The binder covers a mostly helical surface of a bacterial DUF2059 domain-containing protein, where nonpolar side chains lie among acidic ones. The 88-residue minibinder meets it mainly with its second helix. All structures and effects here are computed predictions, and real binding may differ.

Target: MFKLDENLLKELGLGTLPAAEKNKMLGHIYETLEMRVGMKLAEQMSNEQLDEFEAFIDKNDEAGALKWLETNFPNYKQVVADELESLKAEIKQAAPQIIAASQADHGQTAT

Starting binder: SLLRAARRIIASLEERIRRQAEKLARFRERRRRRGGEEDSEEDEEIEEELEEELEELIREYRIWIVFIGLTMIFRREFFDDDDDDDDD

A model of the two together, with the target as the first chain:
Amino acid sequence: MFKLDENLLKELGLGTLPAAEKNKMLGHIYETLEMRVGMKLAEQMSNEQLDEFEAFIDKNDEAGALKWLETNFPNYKQVVADELESLKAEIKQAAPQIIAASQADHGQTAT
Amino acid sequence: SLLRAARRIIASLEERIRRQAEKLARFRERRRRRGGEEDSEEDEEIEEELEEELEELIREYRIWIVFIGLTMIFRREFFDDDDDDDDD
């Protein structure tokens, strides 16, 4: 569907972050994206659709739930793409502050 | 974590739904005992408001349940794509 890797961080102006902070940022982006996409899709569901999806969750039928989602929301990958572009814009705008905060935390202490 | 926070929100919504359902049930029983002669426009509006509040709570609860399910599905989709491309 999409790749969250160091090339994405470079595009967003975060290429200079230390490796550990790059991994944390990628994890944060992934988790935030999941949250936004999940809520946006759930909010678009009718009450009947919520009932149907909940039935799959109650049966612990993840494969059936995915198939149901692909059938009822065939455009869900576009929702993912739209939310990713929005999140990328937000992070790109905040990148200078993120880098500044990272440098402050690591302390450029003179000896 | 995100899941733990979501579960706490869900538990809170379940309790609120229970209370609202009991409030609606008591109001409906009172109207039923009085019969149709006192079926006022004000009582109809009150019951409708109670029903709307209950429906809003149930919808919010269902959105959070579905959100957890979607999060689990998306994690499997993303992990399965990355794990099989190791060096051979």

Changes always name binder residues. Each design is made from the running best, initially the starting binder, and compared with it.

## Design 1

Problem: Binder R59 hydrogen-bonds to target N47, and F74 packs against target V37, L41, L69 and Y76. What does R59F+F74M do?

Solution: It is predicted to impair binding and is dropped. No reliable pose emerges. Phenylalanine cannot make arginine's hydrogen bond, but either change could be responsible.

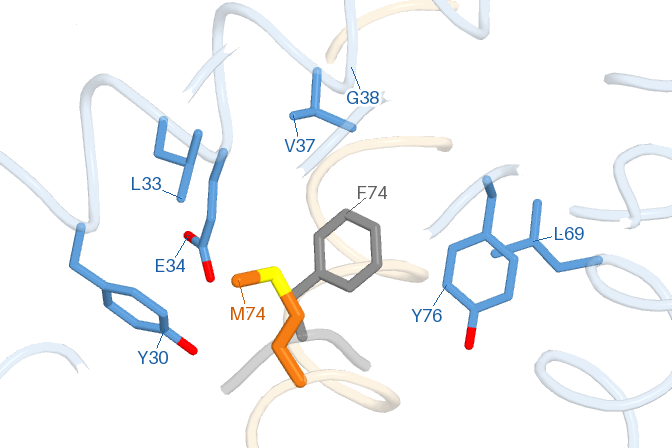
F74M near target V37, L69 and Y76, with the old side chain gray, the new one orange and target residues blue. Dashes in these pictures mark polar contacts in a single prediction; the text counts only contacts that most of the models share.

## Design 2

Problem: Binder I63 rests on target M39, A42 and E43, and L70 on target G38, F53 and L69. How does I63A+L70M fare?

Solution: The pair is predicted to be neutral and is not kept. The pose shifts: A63 retains only M39, while M70 meets target E34, V37 and L41. New hydrogen bonds from binder R62 may offset lost contacts.

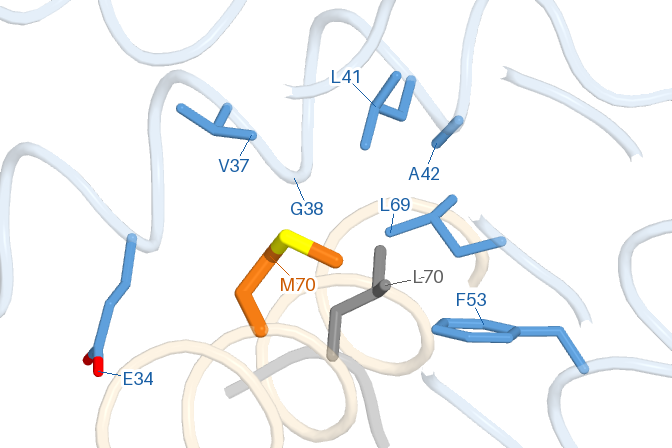
L70M among target E34, V37, L41 and F53.

## Design 3

Problem: Binder M72 grazes target E62, with which binder R76 forms a salt bridge. What follows from M72F+R76K?

Solution: Predicted binding is about the same, so the running best stays. F72 remains peripheral and K76 keeps the bridge, suggesting that either positive side chain serves.

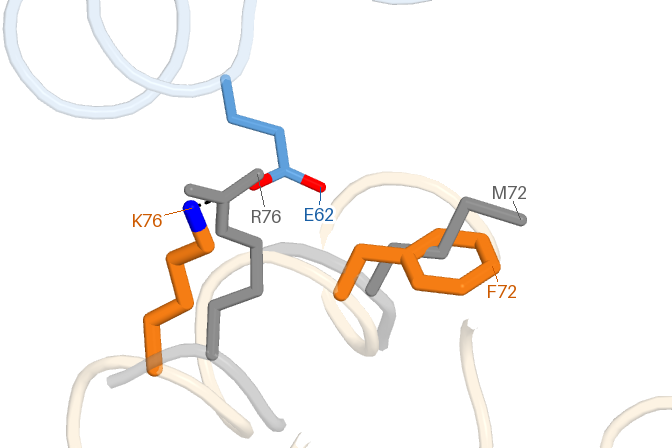
R76K and M72F beside target E62.

## Design 4

Problem: Binder V66 sits against target A42, M45, L50 and F53. Does V66T matter?

Solution: The change is predicted to be neutral and is left behind. Threonine touches the same residues, probably because it shares valine's branched shape despite its hydroxyl.

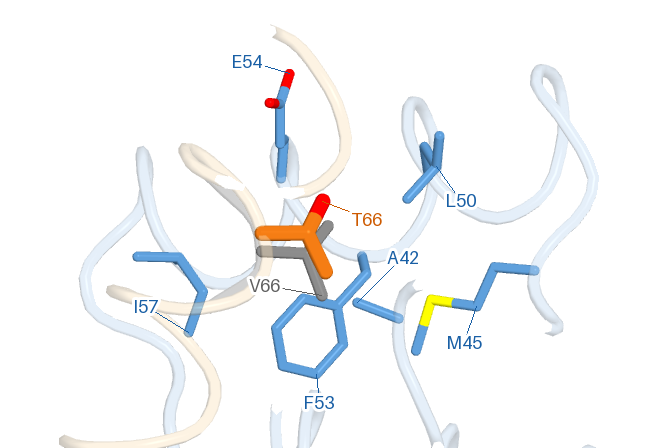
V66T facing target A42, M45, L50 and F53.

## Design 5

Problem: Binder R62 bridges to target D51 and E54, and I63 contacts target M39, A42 and E43. Binder E77 lies on target L66, near the like-charged target E70. What about R62M+I63D+E77A?

Solution: These changes are predicted to be deleterious and are discarded. The placement becomes uncertain. Aspartate may suit the partly nonpolar, partly acidic site poorly, though its effect is not isolated.

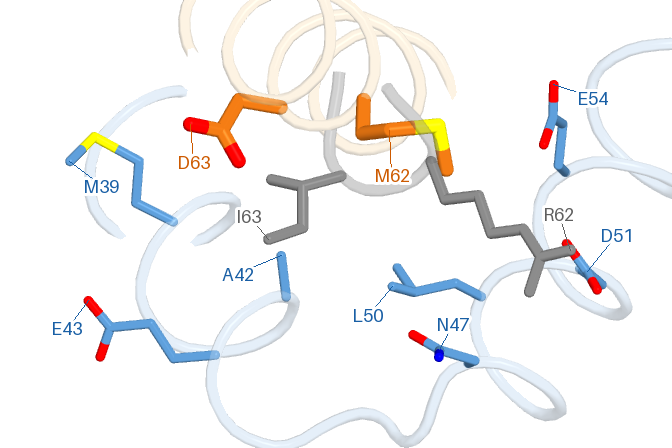
R62M and I63D near target M39, E43, D51 and E54.

## Design 6

Problem: Binder R62 pairs with target D51 and E54, G69 skims target F53 and I57, and I73 contacts target F53, A65 and L66. What does R62W+G69V+I73L bring?

Solution: The model predicts impaired binding, and the running best stands. Without a dependable pose, crowding by the larger residues at 62 and 69 is only a guess.

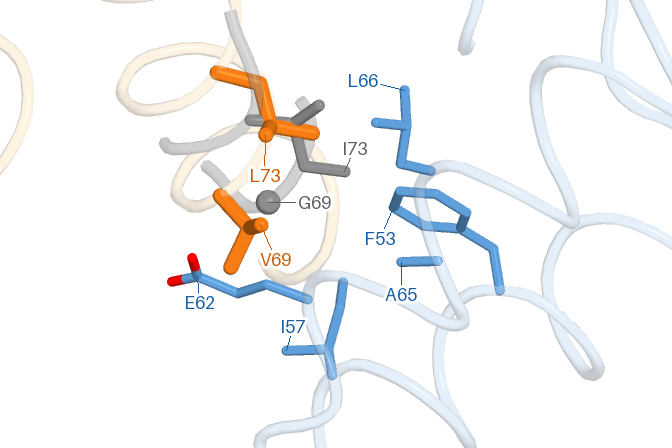
I73L and G69V, laid onto the earlier pose, near target F53, I57 and L66.

## Design 7

Problem: Besides its salt bridges, binder R62 packs on target L50, while E77 lies on target L66 near the target's acidic E70. How does R62L+E77L compare?

Solution: It is predicted to improve binding and becomes the running best. L62 keeps L50, and L77 touches target L66, L69 and Y76. Added nonpolar packing and relief of charge repulsion may together outweigh the lost bridges.

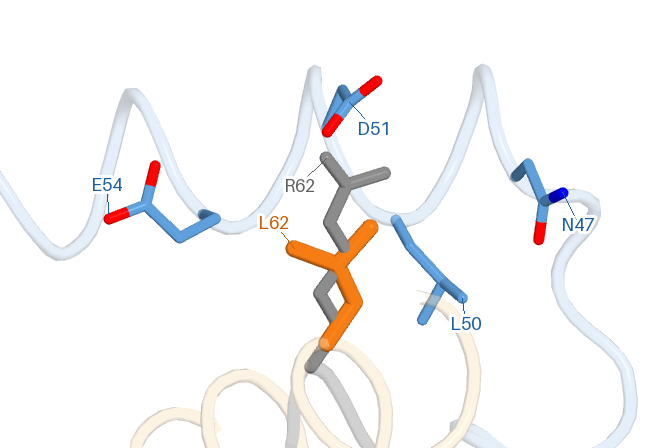
R62L near target L50, D51 and E54.

## Design 8

Problem: Binder L70 now contacts target G38, L41, A42 and F53, and loop residue F79 brushes target Y30. What comes of L70I+F79Y?

Solution: The pair is predicted to be beneficial and is carried forward. I70 has the same partners, and Y79 only brushes target F2 and Y30, so the contacts do not explain the gain.

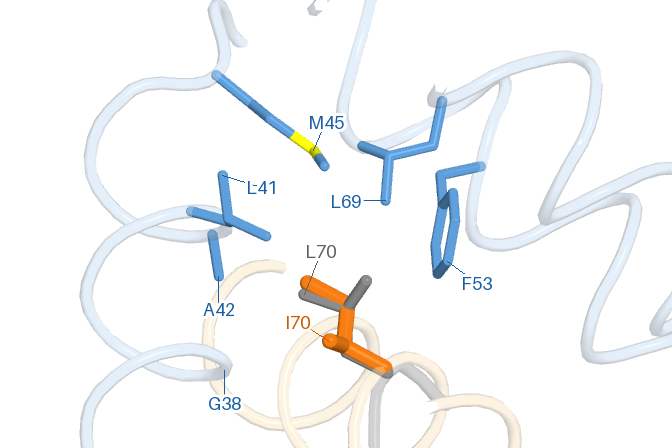
L70I among target G38, L41, A42 and F53.

## Design 9

Problem: Binder L2 touches target M35, F67 covers target M35, G38 and M39, and F74 now meets target Y30, L33, E34 and V37. What is the effect of L2K+F67Y+F74Y?

Solution: Predicted binding is greatly impaired, and the changes are dropped. K2 moves to target E31, and binder R59 loses a hydrogen bond to the backbone of target E43. Both tyrosines keep the old partners, so burying their hydroxyls may be costly, but no single cause is established.

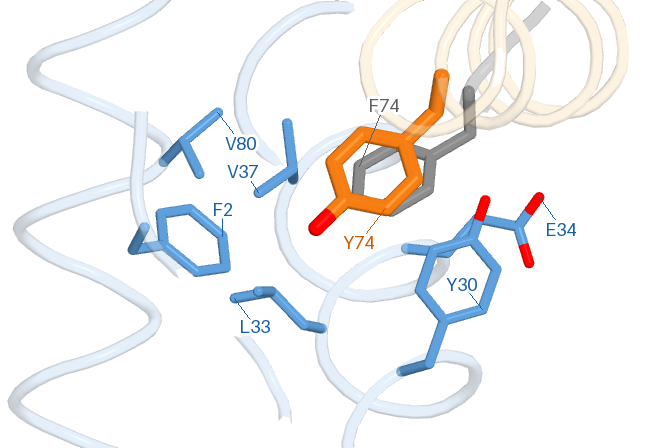
F74Y near target Y30, L33, E34 and V37.

## Design 10

Problem: Binder F74 lies against target Y30, L33, E34 and V37, and loop residue D80 forms a salt bridge with target K77. Where does F74M+D80A lead?

Solution: It is predicted to be strongly deleterious and is not adopted. M74 retains only E34 and V37, and A80 has no lasting contact. The lost bridge, the reduced packing or both may matter.

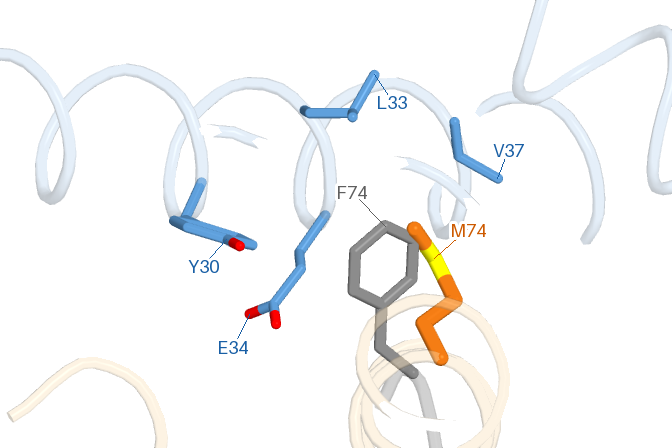
F74M beside target Y30, L33, E34 and V37.

## Design 11

Problem: Binder I65 touches target E54, V66 contacts target A42, M45, L50 and F53, and F74 spans target Y30, L33, E34 and V37. What happens with I65V+V66A+F74L?

Solution: Together they are predicted to improve binding, giving a new running best. V65 adds target I57, A66 gives up L50, and L74 keeps only V37. Binder R75 gains a salt bridge with target E34. Perhaps this set of smaller residues lets the helix settle better. Extensive contact at 74 appears dispensable here.

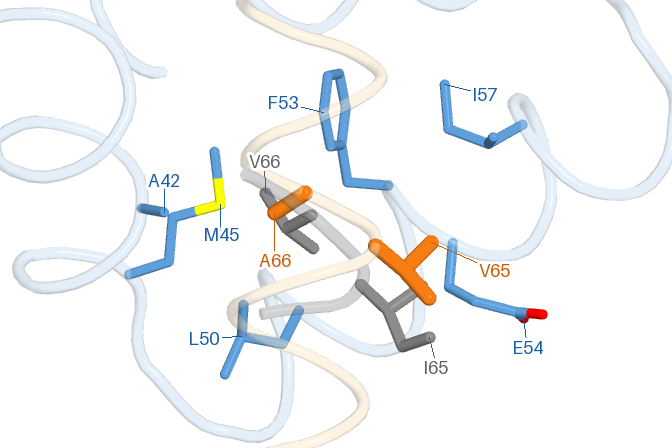
V66A and I65V near target A42, F53, E54 and I57.

## Design 12

Problem: Binder Y61 makes only glancing contact with target E54. What does Y61R do?

Solution: This change is predicted to be beneficial and is kept. R61 forms a salt bridge with E54, the likely reason: that acid regains a positive partner, a role binder R62 once filled.

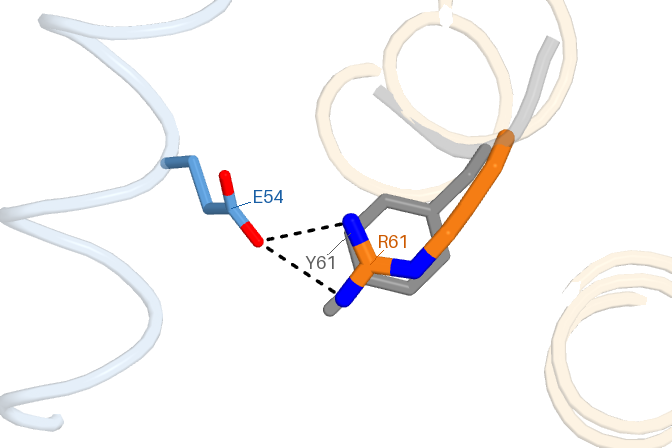
Y61R beside target E54.

## Design 13

Problem: Binder D80 by now only grazes target K3. How does D80P fare?

Solution: The prediction is neutral, and D80 stays. Proline makes no persistent contact, and with the earlier salt bridge already gone there is probably little to lose.

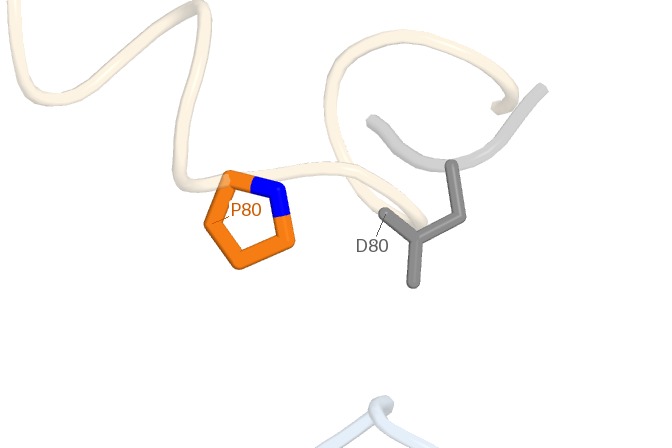
D80P, with the old binder laid onto the new pose and no target residue close enough to draw.

## Design 14

Problem: Binder F78 nestles among target F2, Y30, L33, E34 and V80. What results from F78L?

Solution: Binding is predicted to be essentially unchanged, and F78 remains. Leucine keeps F2, Y30 and L33, and its backbone hydrogen-bonds to Y30, which may compensate for its shorter reach.

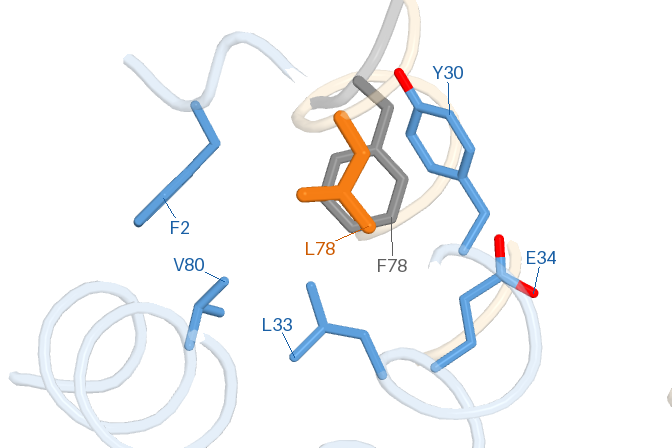
F78L among target F2, Y30, L33 and V80.

## Design 15

Problem: Binder G69 passes lightly over target F53 and I57. What does G69W do?

Solution: It is predicted to impair binding severely and is discarded. W69 packs on target F53, I57, N60 and E62, but binder L2 and V65 lose contacts. The ring may wedge the helix out of position, consistent with design 6, which also enlarged this residue.

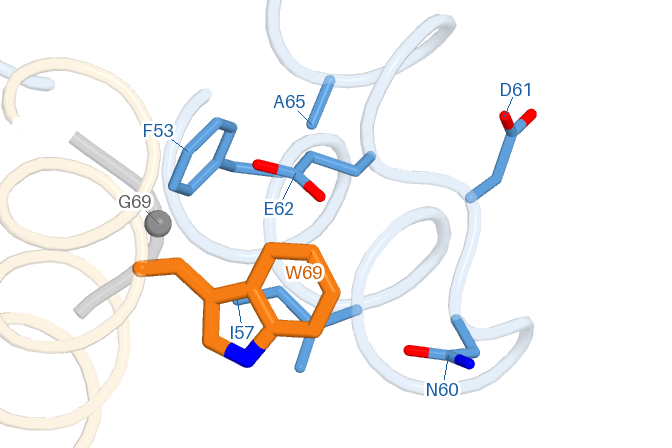
G69W near target F53, I57, N60 and E62.

## Design 16

Problem: Binder L2 rests on target E31 and E34, and I73 on target F53, A65, L66 and L69. How does L2M+I73H compare?

Solution: The pair is predicted to be deleterious and is not kept. M2 contacts target E34 and M35. H73 hydrogen-bonds to target Y76 but keeps only L66 of its old partners, possibly a poor trade for nonpolar packing.

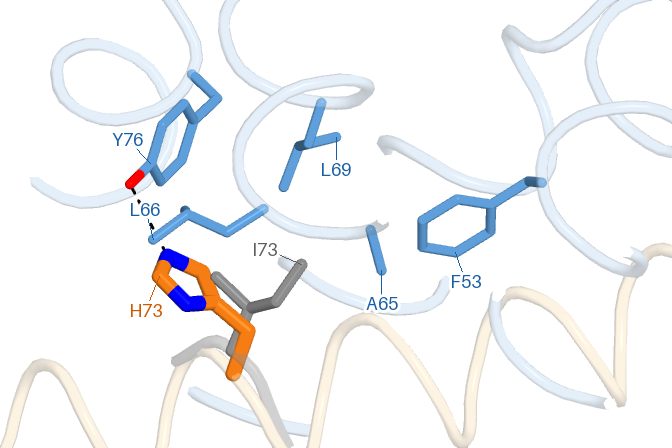
I73H near target F53, L66, L69 and Y76.

## What the target wants

Design 12 is the overall best, carrying Y61R+R62L+I65V+V66A+L70I+F74L+E77L+F79Y. Its modelled interface is confident, and it is predicted to bind far better than the starting binder.

Final binder: SLLRAARRIIASLEERIRRQAEKLARFRERRRRRGGEEDSEEDEEIEEELEEELEELIRERLIWVAFIGITMILRRLFYDDDDDDDDD

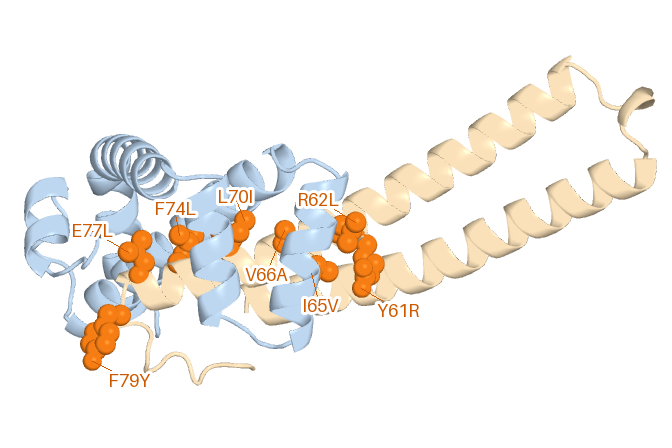
The final complex, with the target pale blue, the binder pale orange and side chains that differ from the start as orange spheres.

The predictions favor a nonpolar face on the second helix. Binder L62, I63, A66, F67, I70 and I73 cover the target patch around M39, A42, L50 and F53, while L74, L77 and F78 extend toward target V37, Y30 and F2. Leucine also serves at 78, and threonine can stand in for valine at 66.

Around this face, they favor positive side chains opposite acids: binder R61 with target E54, R75 with target E34, and arginine or lysine at 76 with target E62. Binder R59 adds hydrogen bonds to target N47 and nearby backbone.

The clearest thing to avoid is bulk at binder position 69. Aspartate at 63, tyrosine at 67 or 74, methionine at 74 and histidine at 73 are also suspect, though each appears only alongside other changes.